Scientist: This site mixes exposed aromatic and aliphatic side chains with charged ones, so a binder has to cover greasy surface without stranding a charge. The target is a bacterial Holliday junction resolvase RusA-like endonuclease, and the binder is a 67-residue minibinder with two helices.

Target: MARRPPPTHGPLFAPAPRRVVDELTVLLPVPPSANDLHSHGSGRPMRSDAYKAWIVAAGWRLQAQRPGRVPGAYILLLAVPEAETKADLDNLSKATSDLLQKHGVIDNDRKARRVVLDWHREHAELAATVRVVPPGVILESISPIWPRPGALEAA

Starting binder: SKERRRKLKKKLKEQSKEAFDKAVKDLEDRFKNEGITEEEYKEELKRLKKEYKGMKKFIDRVIDDDR

The predicted pose of the binder on its target:
Amino acid sequence: MARRPPPTHGPLFAPAPRRVVDELTVLLPVPPSANDLHSHGSGRPMRSDAYKAWIVAAGWRLQAQRPGRVPGAYILLLAVPEAETKADLDNLSKATSDLLQKHGVIDNDRKARRVVLDWHREHAELAATVRVVPPGVILESISPIWPRPGALEAA
Amino acid sequence: SKERRRKLKKKLKEQSKEAFDKAVKDLEDRFKNEGITEEEYKEELKRLKKEYKGMKKFIDRVIDDDR
């Protein structure tokens, strides 16, 4: 039998909608800044119209990239375009995580073990990387992105 | 407020339909160029239709949260 026979009736070993991967990166429009919850004279939180439009547009952008799925614990890395630097960082993390969860890329945002925000100059979009945290791994050396011993010496 | 929500729902559904129609056209172009089989075309079209239906339900749910 050939090691990779032609499919006759569909995938034999991966019937799930998304392939499981250890890491993925997607490009998304930057979520709207400021209050994604906006309610004048009311105590009830509501999504703004801009946020609702973003969810739809970013959802189709996400699906067009056909991402896999990272099950379980993960690290989320968000690279934010410098031109969009007035973004609400908490909103970026929440909006991106909610989108990824709703589309099945992550199981749920409670499984994030670390969220990292960084800047980039490459393009005008948000880059979201999801990377698995294997069972039993402790994310110890978080010292941090900055400053690190030796980081300045490598320059 | 209800009029605003109705207009937003319609706009988002139109946006989603445009994205769906583009995805279907791209799939048809791939099929005509013989990059994929008829079975692959039918499977992908079925997946696109499922995603389109899911997005319509999501748009309805998002707007209903304002109620």

Colleague: All structures and binding changes here come from computer prediction, not from experiments. Edited residues belong to the binder, and their contact partners to the target. The starting design has no reliably placed binding pose.

Scientist: What does L12I do in the first helix?

Colleague: Without a settled pose, L12 has no contacts to assign. The mutant ranks about level with the start, which stays the running best. Moving the side chain's branch point leaves the pose just as uncertain.

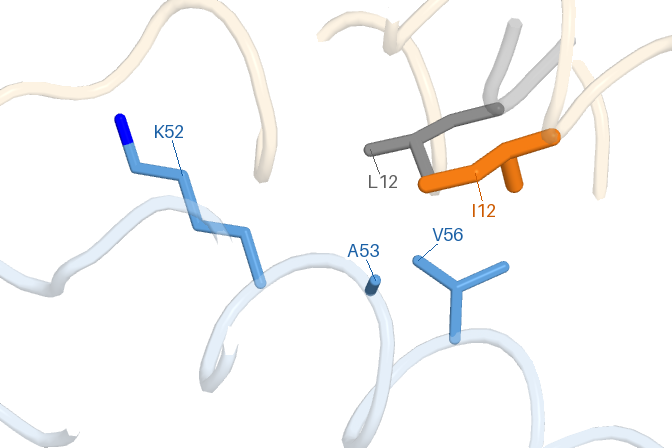
Binder edit L12I near target K52, A53 and V56, with the old side chain gray, the new one orange and target residues blue. Throughout, dashed lines are the polar contacts of just the one model drawn; a bond that most other predictions lack is treated as absent in the text.

Scientist: And L12F together with I63T, in the second helix?

Colleague: Neither old residue has a known partner. The pair ranks lower and is dropped. There is still no dependable pose, so contacts cannot explain the decline.

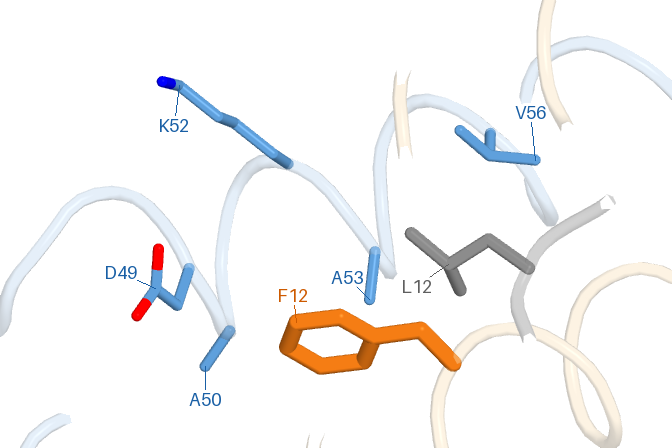
L12F beside target D49, A50, K52, A53 and V56.

Scientist: What about G54A, at a glycine within the second helix?

Colleague: G54 likewise has no assignable contacts. The edit is predicted to strengthen binding greatly and becomes the running best. A pose now emerges, with A54 against target F13. Alanine favors a helix more than glycine does, so it probably steadies the binder as well as offering a methyl group to the ring.

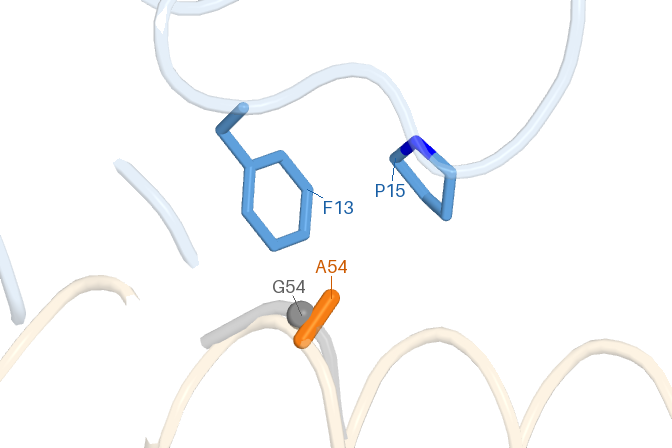
G54A near target F13 and P15, with the old binder overlaid on the new pose.

Scientist: Next is L8F. What does that leucine touch?

Colleague: L8 rests against target D49 and K52. The mutant ranks lower, so it is not kept. F8 adds A53, but the pose shifts: binder D66 reaches M46, while binder R47 and E51 lose R66 and E51 also leaves P15. Those distant losses may outweigh the gains.

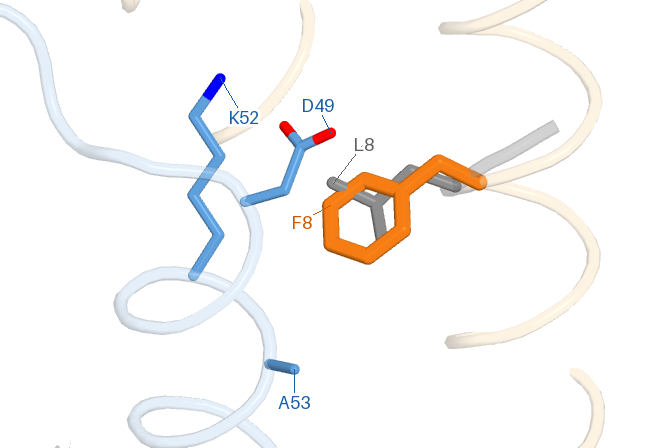
L8F near target D49, K52 and A53, with the old binder overlaid on the new pose.

Scientist: How does L8Y with E51V fare?

Colleague: L8 lies on D49 and K52, while E51 touches P15 and forms a salt bridge with R66. This mutant ranks far higher and is the new running best. In a shifted pose, Y8 hydrogen-bonds to the D49 backbone. V51 nestles against A14, W60 and Q63 and makes a backbone hydrogen bond with F13. Binder R47 gains a hydrogen bond to Q63, though binder R4 and E44 lose salt bridges. Valine plausibly suits this largely nonpolar patch, but the pair does not separate the two edits.

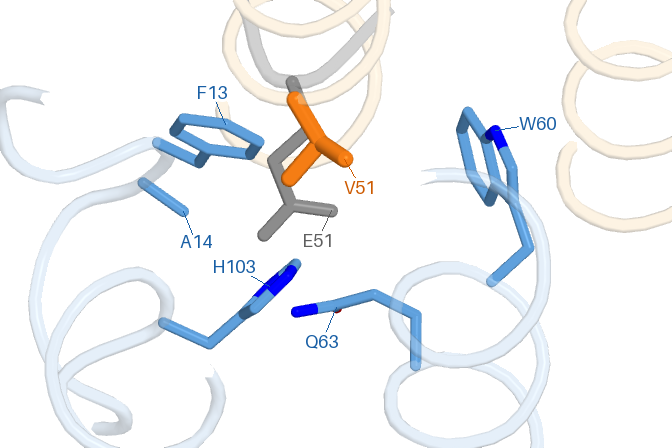
E51V among target F13, A14, W60, Q63 and H103, with the old binder overlaid on the new pose.

Scientist: What happens with V51R and M55F?

Colleague: V51 has the contacts just described, and M55 lies among target F13, V56, G59 and W60. The ranking hardly moves, and the running best stands. The pose is different, though: R51 hydrogen-bonds to Q63, and F55 meets V56, A57 and W60. The larger residues seem to be accommodated by docking another way.

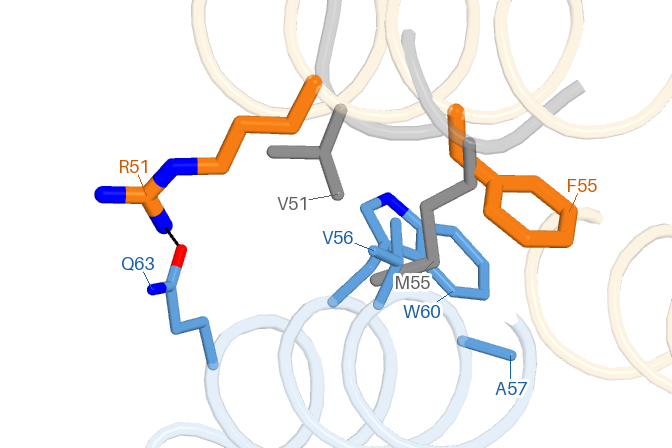
M55F and V51R near target V56, A57, W60 and Q63, with the old binder overlaid on the new pose.

Scientist: And L12S with M55P?

Colleague: L12 now touches target A53, and M55 has its same partners around W60. Predicted binding weakens sharply, and the pair is discarded. No reliable pose survives. Proline lacks the backbone NH that a helix needs, and serine gives up nonpolar surface, so either could contribute.

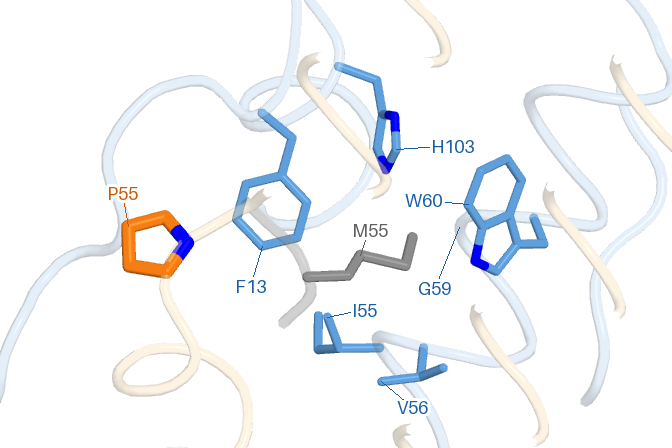
M55P near target F13, I55, V56, G59, W60 and H103, with the mutant overlaid on the earlier pose.

Scientist: Does R67Q, at the binder's tail, change anything?

Colleague: R67 has no lasting contact with the target. Predicted binding is essentially unchanged, and the edit is not adopted. Q67 finds no steady partner either, so this charge appears unimportant to the interface.

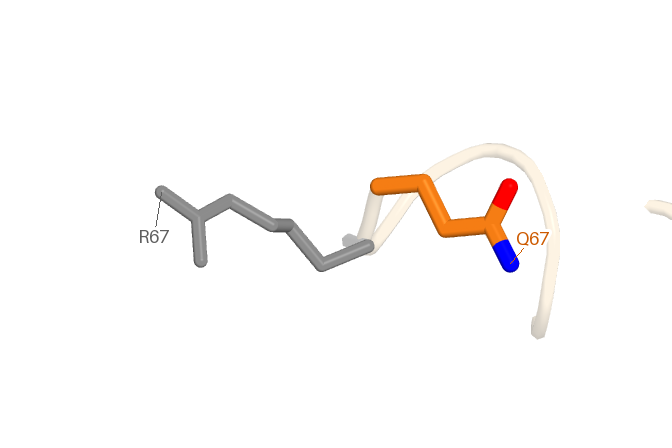
R67Q, with no target residue near enough to draw.

Scientist: What of A23Y and V62E, one in each helix?

Colleague: A23 only grazes target W60, and V62 leans on K52. The mutant ranks below the running best and is set aside. Y23 reaches W60 and A64, and E62 keeps K52, adding a hydrogen bond involving backbone but no salt bridge. Elsewhere, binder E44 pairs with R66, binder R47 nears that same positive charge, and V51 loses A14. The cost cannot be pinned on either edit.

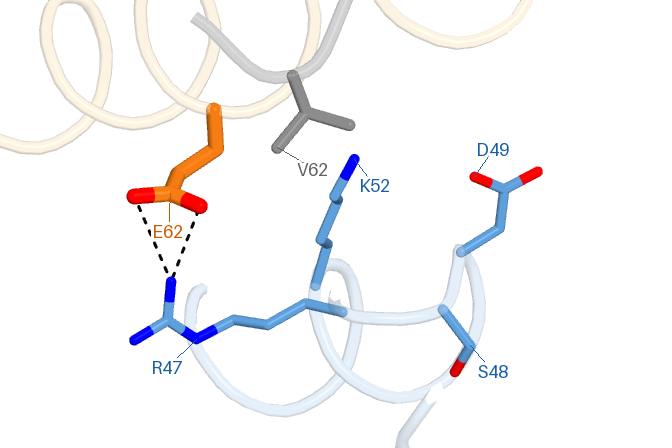
V62E near target R47, S48, D49 and K52.

Scientist: And V62L by itself?

Colleague: It replaces the same valine on K52, and is predicted to weaken binding, so valine stays. L62 makes the same kinds of contact as E62, which leaves the loss unexplained. Both replacements are longer than valine, so a compact side chain may simply fit better.

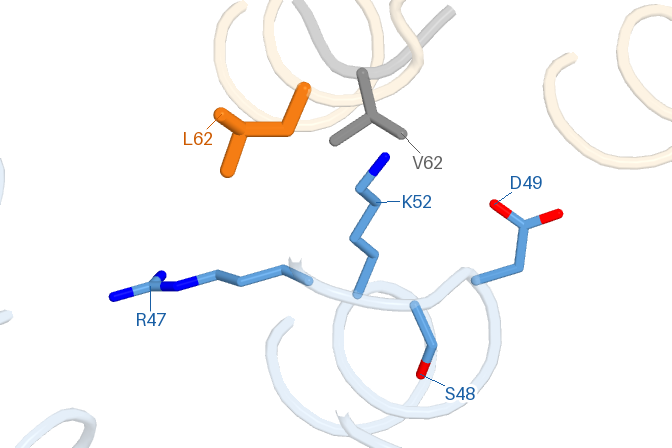
V62L near target R47, S48, D49 and K52.

Scientist: How about V51W with R61N?

Colleague: V51 sits against A14, W60 and Q63 and bonds to the F13 backbone, while R61 has no steady partner. The mutant ranks far lower and is not retained. N61 remains unengaged. W51 spreads over F13, V56, G59, W60, Q63 and H103, but binder M55 loses F13, G59 and W60. The tryptophan probably crowds out its neighbor, although R61N is not separately assessed.

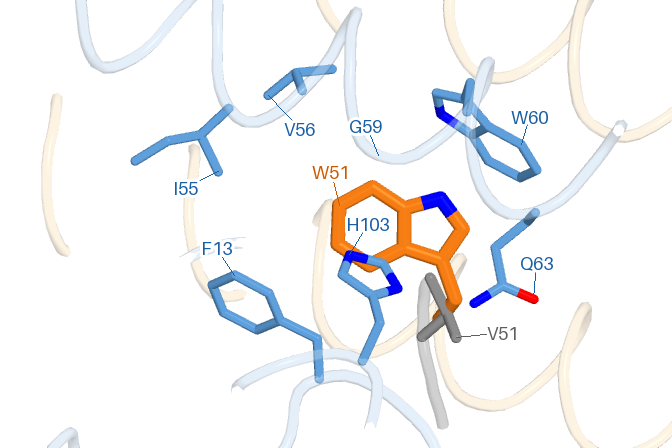
V51W among target F13, I55, V56, G59, W60, Q63 and H103.

Scientist: What do A23L and F58M do together?

Colleague: A23 just brushes W60, and F58 lies against target F13, K52 and I55. The pair is predicted to strengthen binding and takes over as the running best. L23 covers W60 and A64, while M58 keeps F13 and I55. Binder Y8 gains K52, and binder Q15 gains V56 and a hydrogen bond to the A53 backbone, though A54 leaves F13. Leucine may fill a gap while flexible methionine lets the helices settle, but neither is isolated.

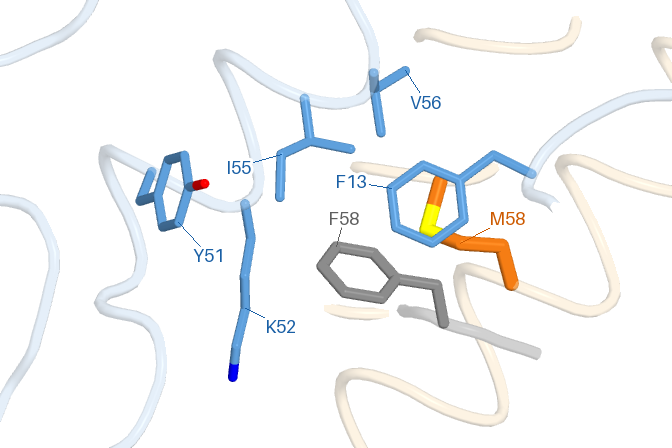
F58M near target F13, Y51, K52, I55 and V56.

Scientist: Then S16L with I59M?

Colleague: S16 hydrogen-bonds to target W60, and I59 touches V56. This is predicted to weaken binding severely, so the running best holds. L16 contacts V56 and W60 but cannot make serine's hydrogen bond, and M59 stays on V56. Binder Y8 and I63 lose K52, and Q15 loses its bond to A53. Added bulk may push the helices off their seat.

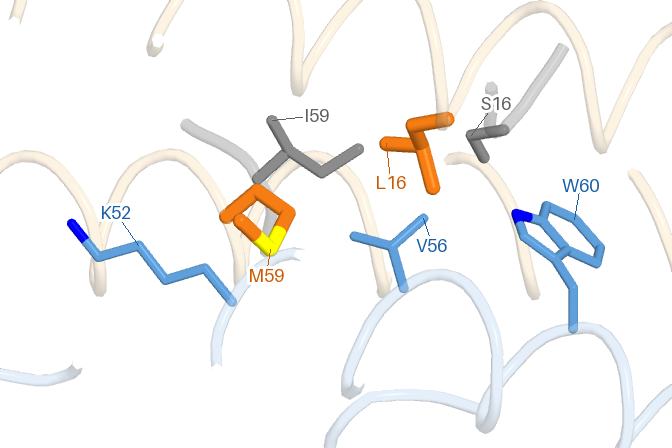
S16L and I59M near target K52, V56 and W60.

Scientist: Where does Q15R with L23V land?

Colleague: Q15 bonds to the A53 backbone and touches V56, and L23 covers W60 and A64. The mutant ranks much the same and is not carried forward. R15 scarcely reaches A53, V23 keeps only A64, and binder R61 gains a hydrogen bond to the backbone of target L12. The lost contacts are apparently dispensable or compensated.

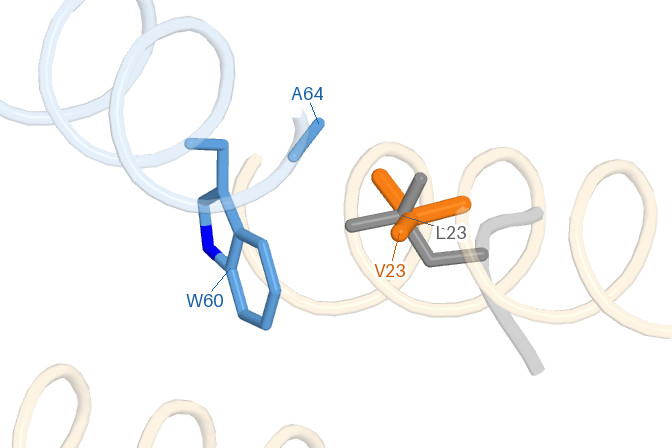
L23V beside target W60 and A64.

Scientist: What if Y8L restores the original leucine?

Colleague: Y8 touches D49 and K52 and hydrogen-bonds to the D49 backbone. Reverting makes no clear difference to predicted binding, and tyrosine stays. L8 keeps only its contact with D49, while binder M55 gains a backbone hydrogen bond with F13. This suggests that E51V supplied most of the earlier joint gain, though the binder has changed since.

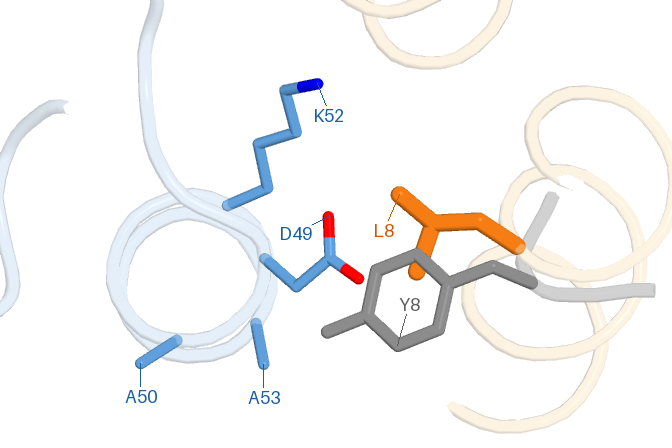
Y8L near target D49, A50, K52 and A53.

Scientist: And Q15R paired with R30K?

Colleague: Q15 engages A53 and V56, while R30 sits close to the like-charged target R66. The ranking is about even, leaving the running best in place. Neither R15 nor K30 holds a steady contact. Relief of repulsion might offset the lost hydrogen bond, or both may matter little.

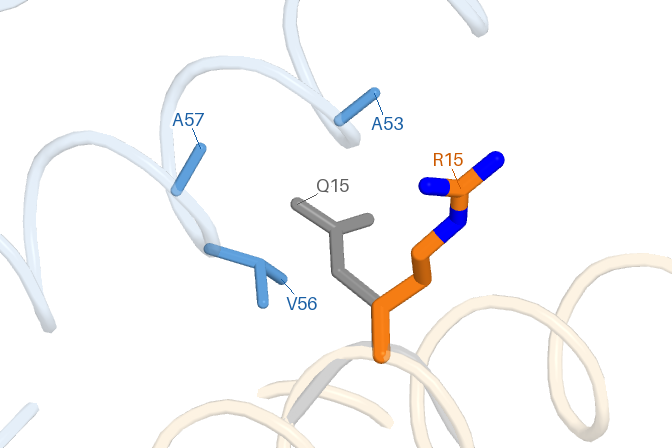
Q15R near target A53, V56 and A57.

Scientist: What comes of K50M and D66E?

Colleague: K50 rests on target P15, and D66 touches M46 and forms a salt bridge with K52. Predicted binding stays roughly where it is, and neither edit is kept. M50 retains P15, while E66 has no stable partner. That salt bridge seems to contribute little, perhaps because water competes for both charges.

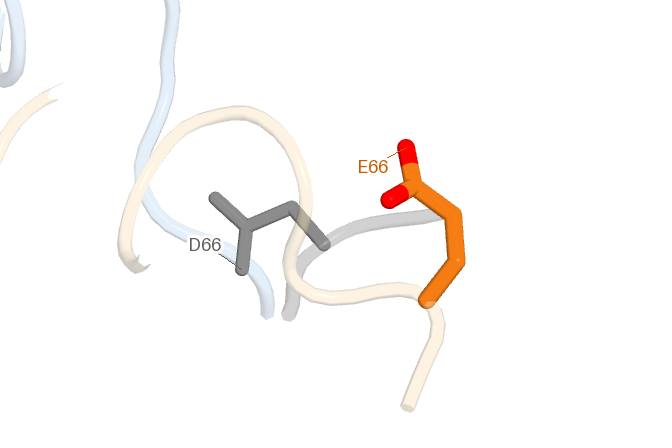
D66E, with the old binder overlaid on the new pose and no target residue near enough to draw.

Scientist: And K50M with F20L?

Colleague: K50 lies on P15, and F20 on W60. This mutant also ranks alongside the running best without replacing it. Both new residues keep those partners. Binder S16 settles against W60 and R61 bonds to the target L12 backbone, while Q15 loses its bond to A53. Nonpolar contact seems sufficient at both edited positions.

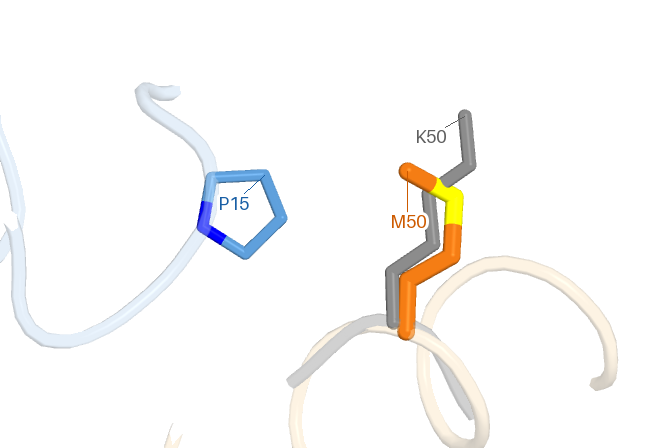
K50M beside target P15.

Scientist: Which design is best overall?

Colleague: The one carrying G54A, L8Y, E51V, A23L and F58M. It ranks far above the start, and its predicted interface is confident.

Final binder: SKERRRKYKKKLKEQSKEAFDKLVKDLEDRFKNEGITEEEYKEELKRLKKVYKAMKKMIDRVIDDDR

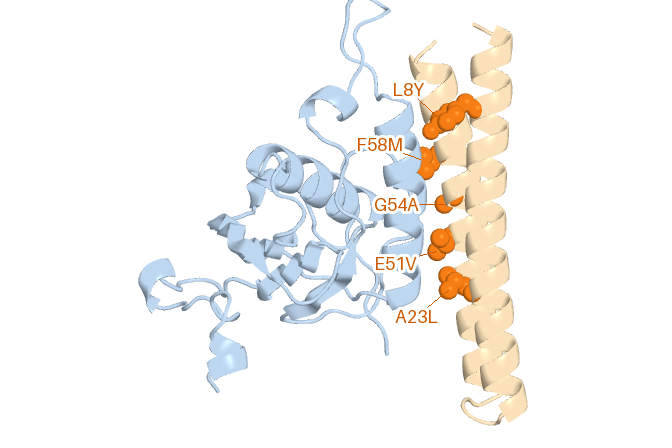
The whole final complex, with the target pale blue, the binder pale orange and side chains that differ from the start as orange spheres.

Scientist: So what does this target want from a binder?

Colleague: The predictions favor two intact helices covering the nonpolar surface around target F13, V56 and W60. The clearest single lesson is alanine rather than glycine at binder position 54. In the second helix, compact V51 and flexible M55 share the central patch, M58 covers target F13 and I55, I59 meets V56, and short V62 suits K52. In the first, L12 lies over A53 and V56, while small, polar S16 and nonpolar residues at 20 and 23 surround W60. Several of these preferences rest on paired edits.

Binder positions 15, 30, 50, 66 and 67 appear tolerant, and position 8 accepts leucine or tyrosine. The predictions argue against longer residues at 62 and, less certainly, proline at 55, tryptophan at 51 and added bulk at 16. They favor side chains that fit beside their neighbors over those that merely touch more of the target.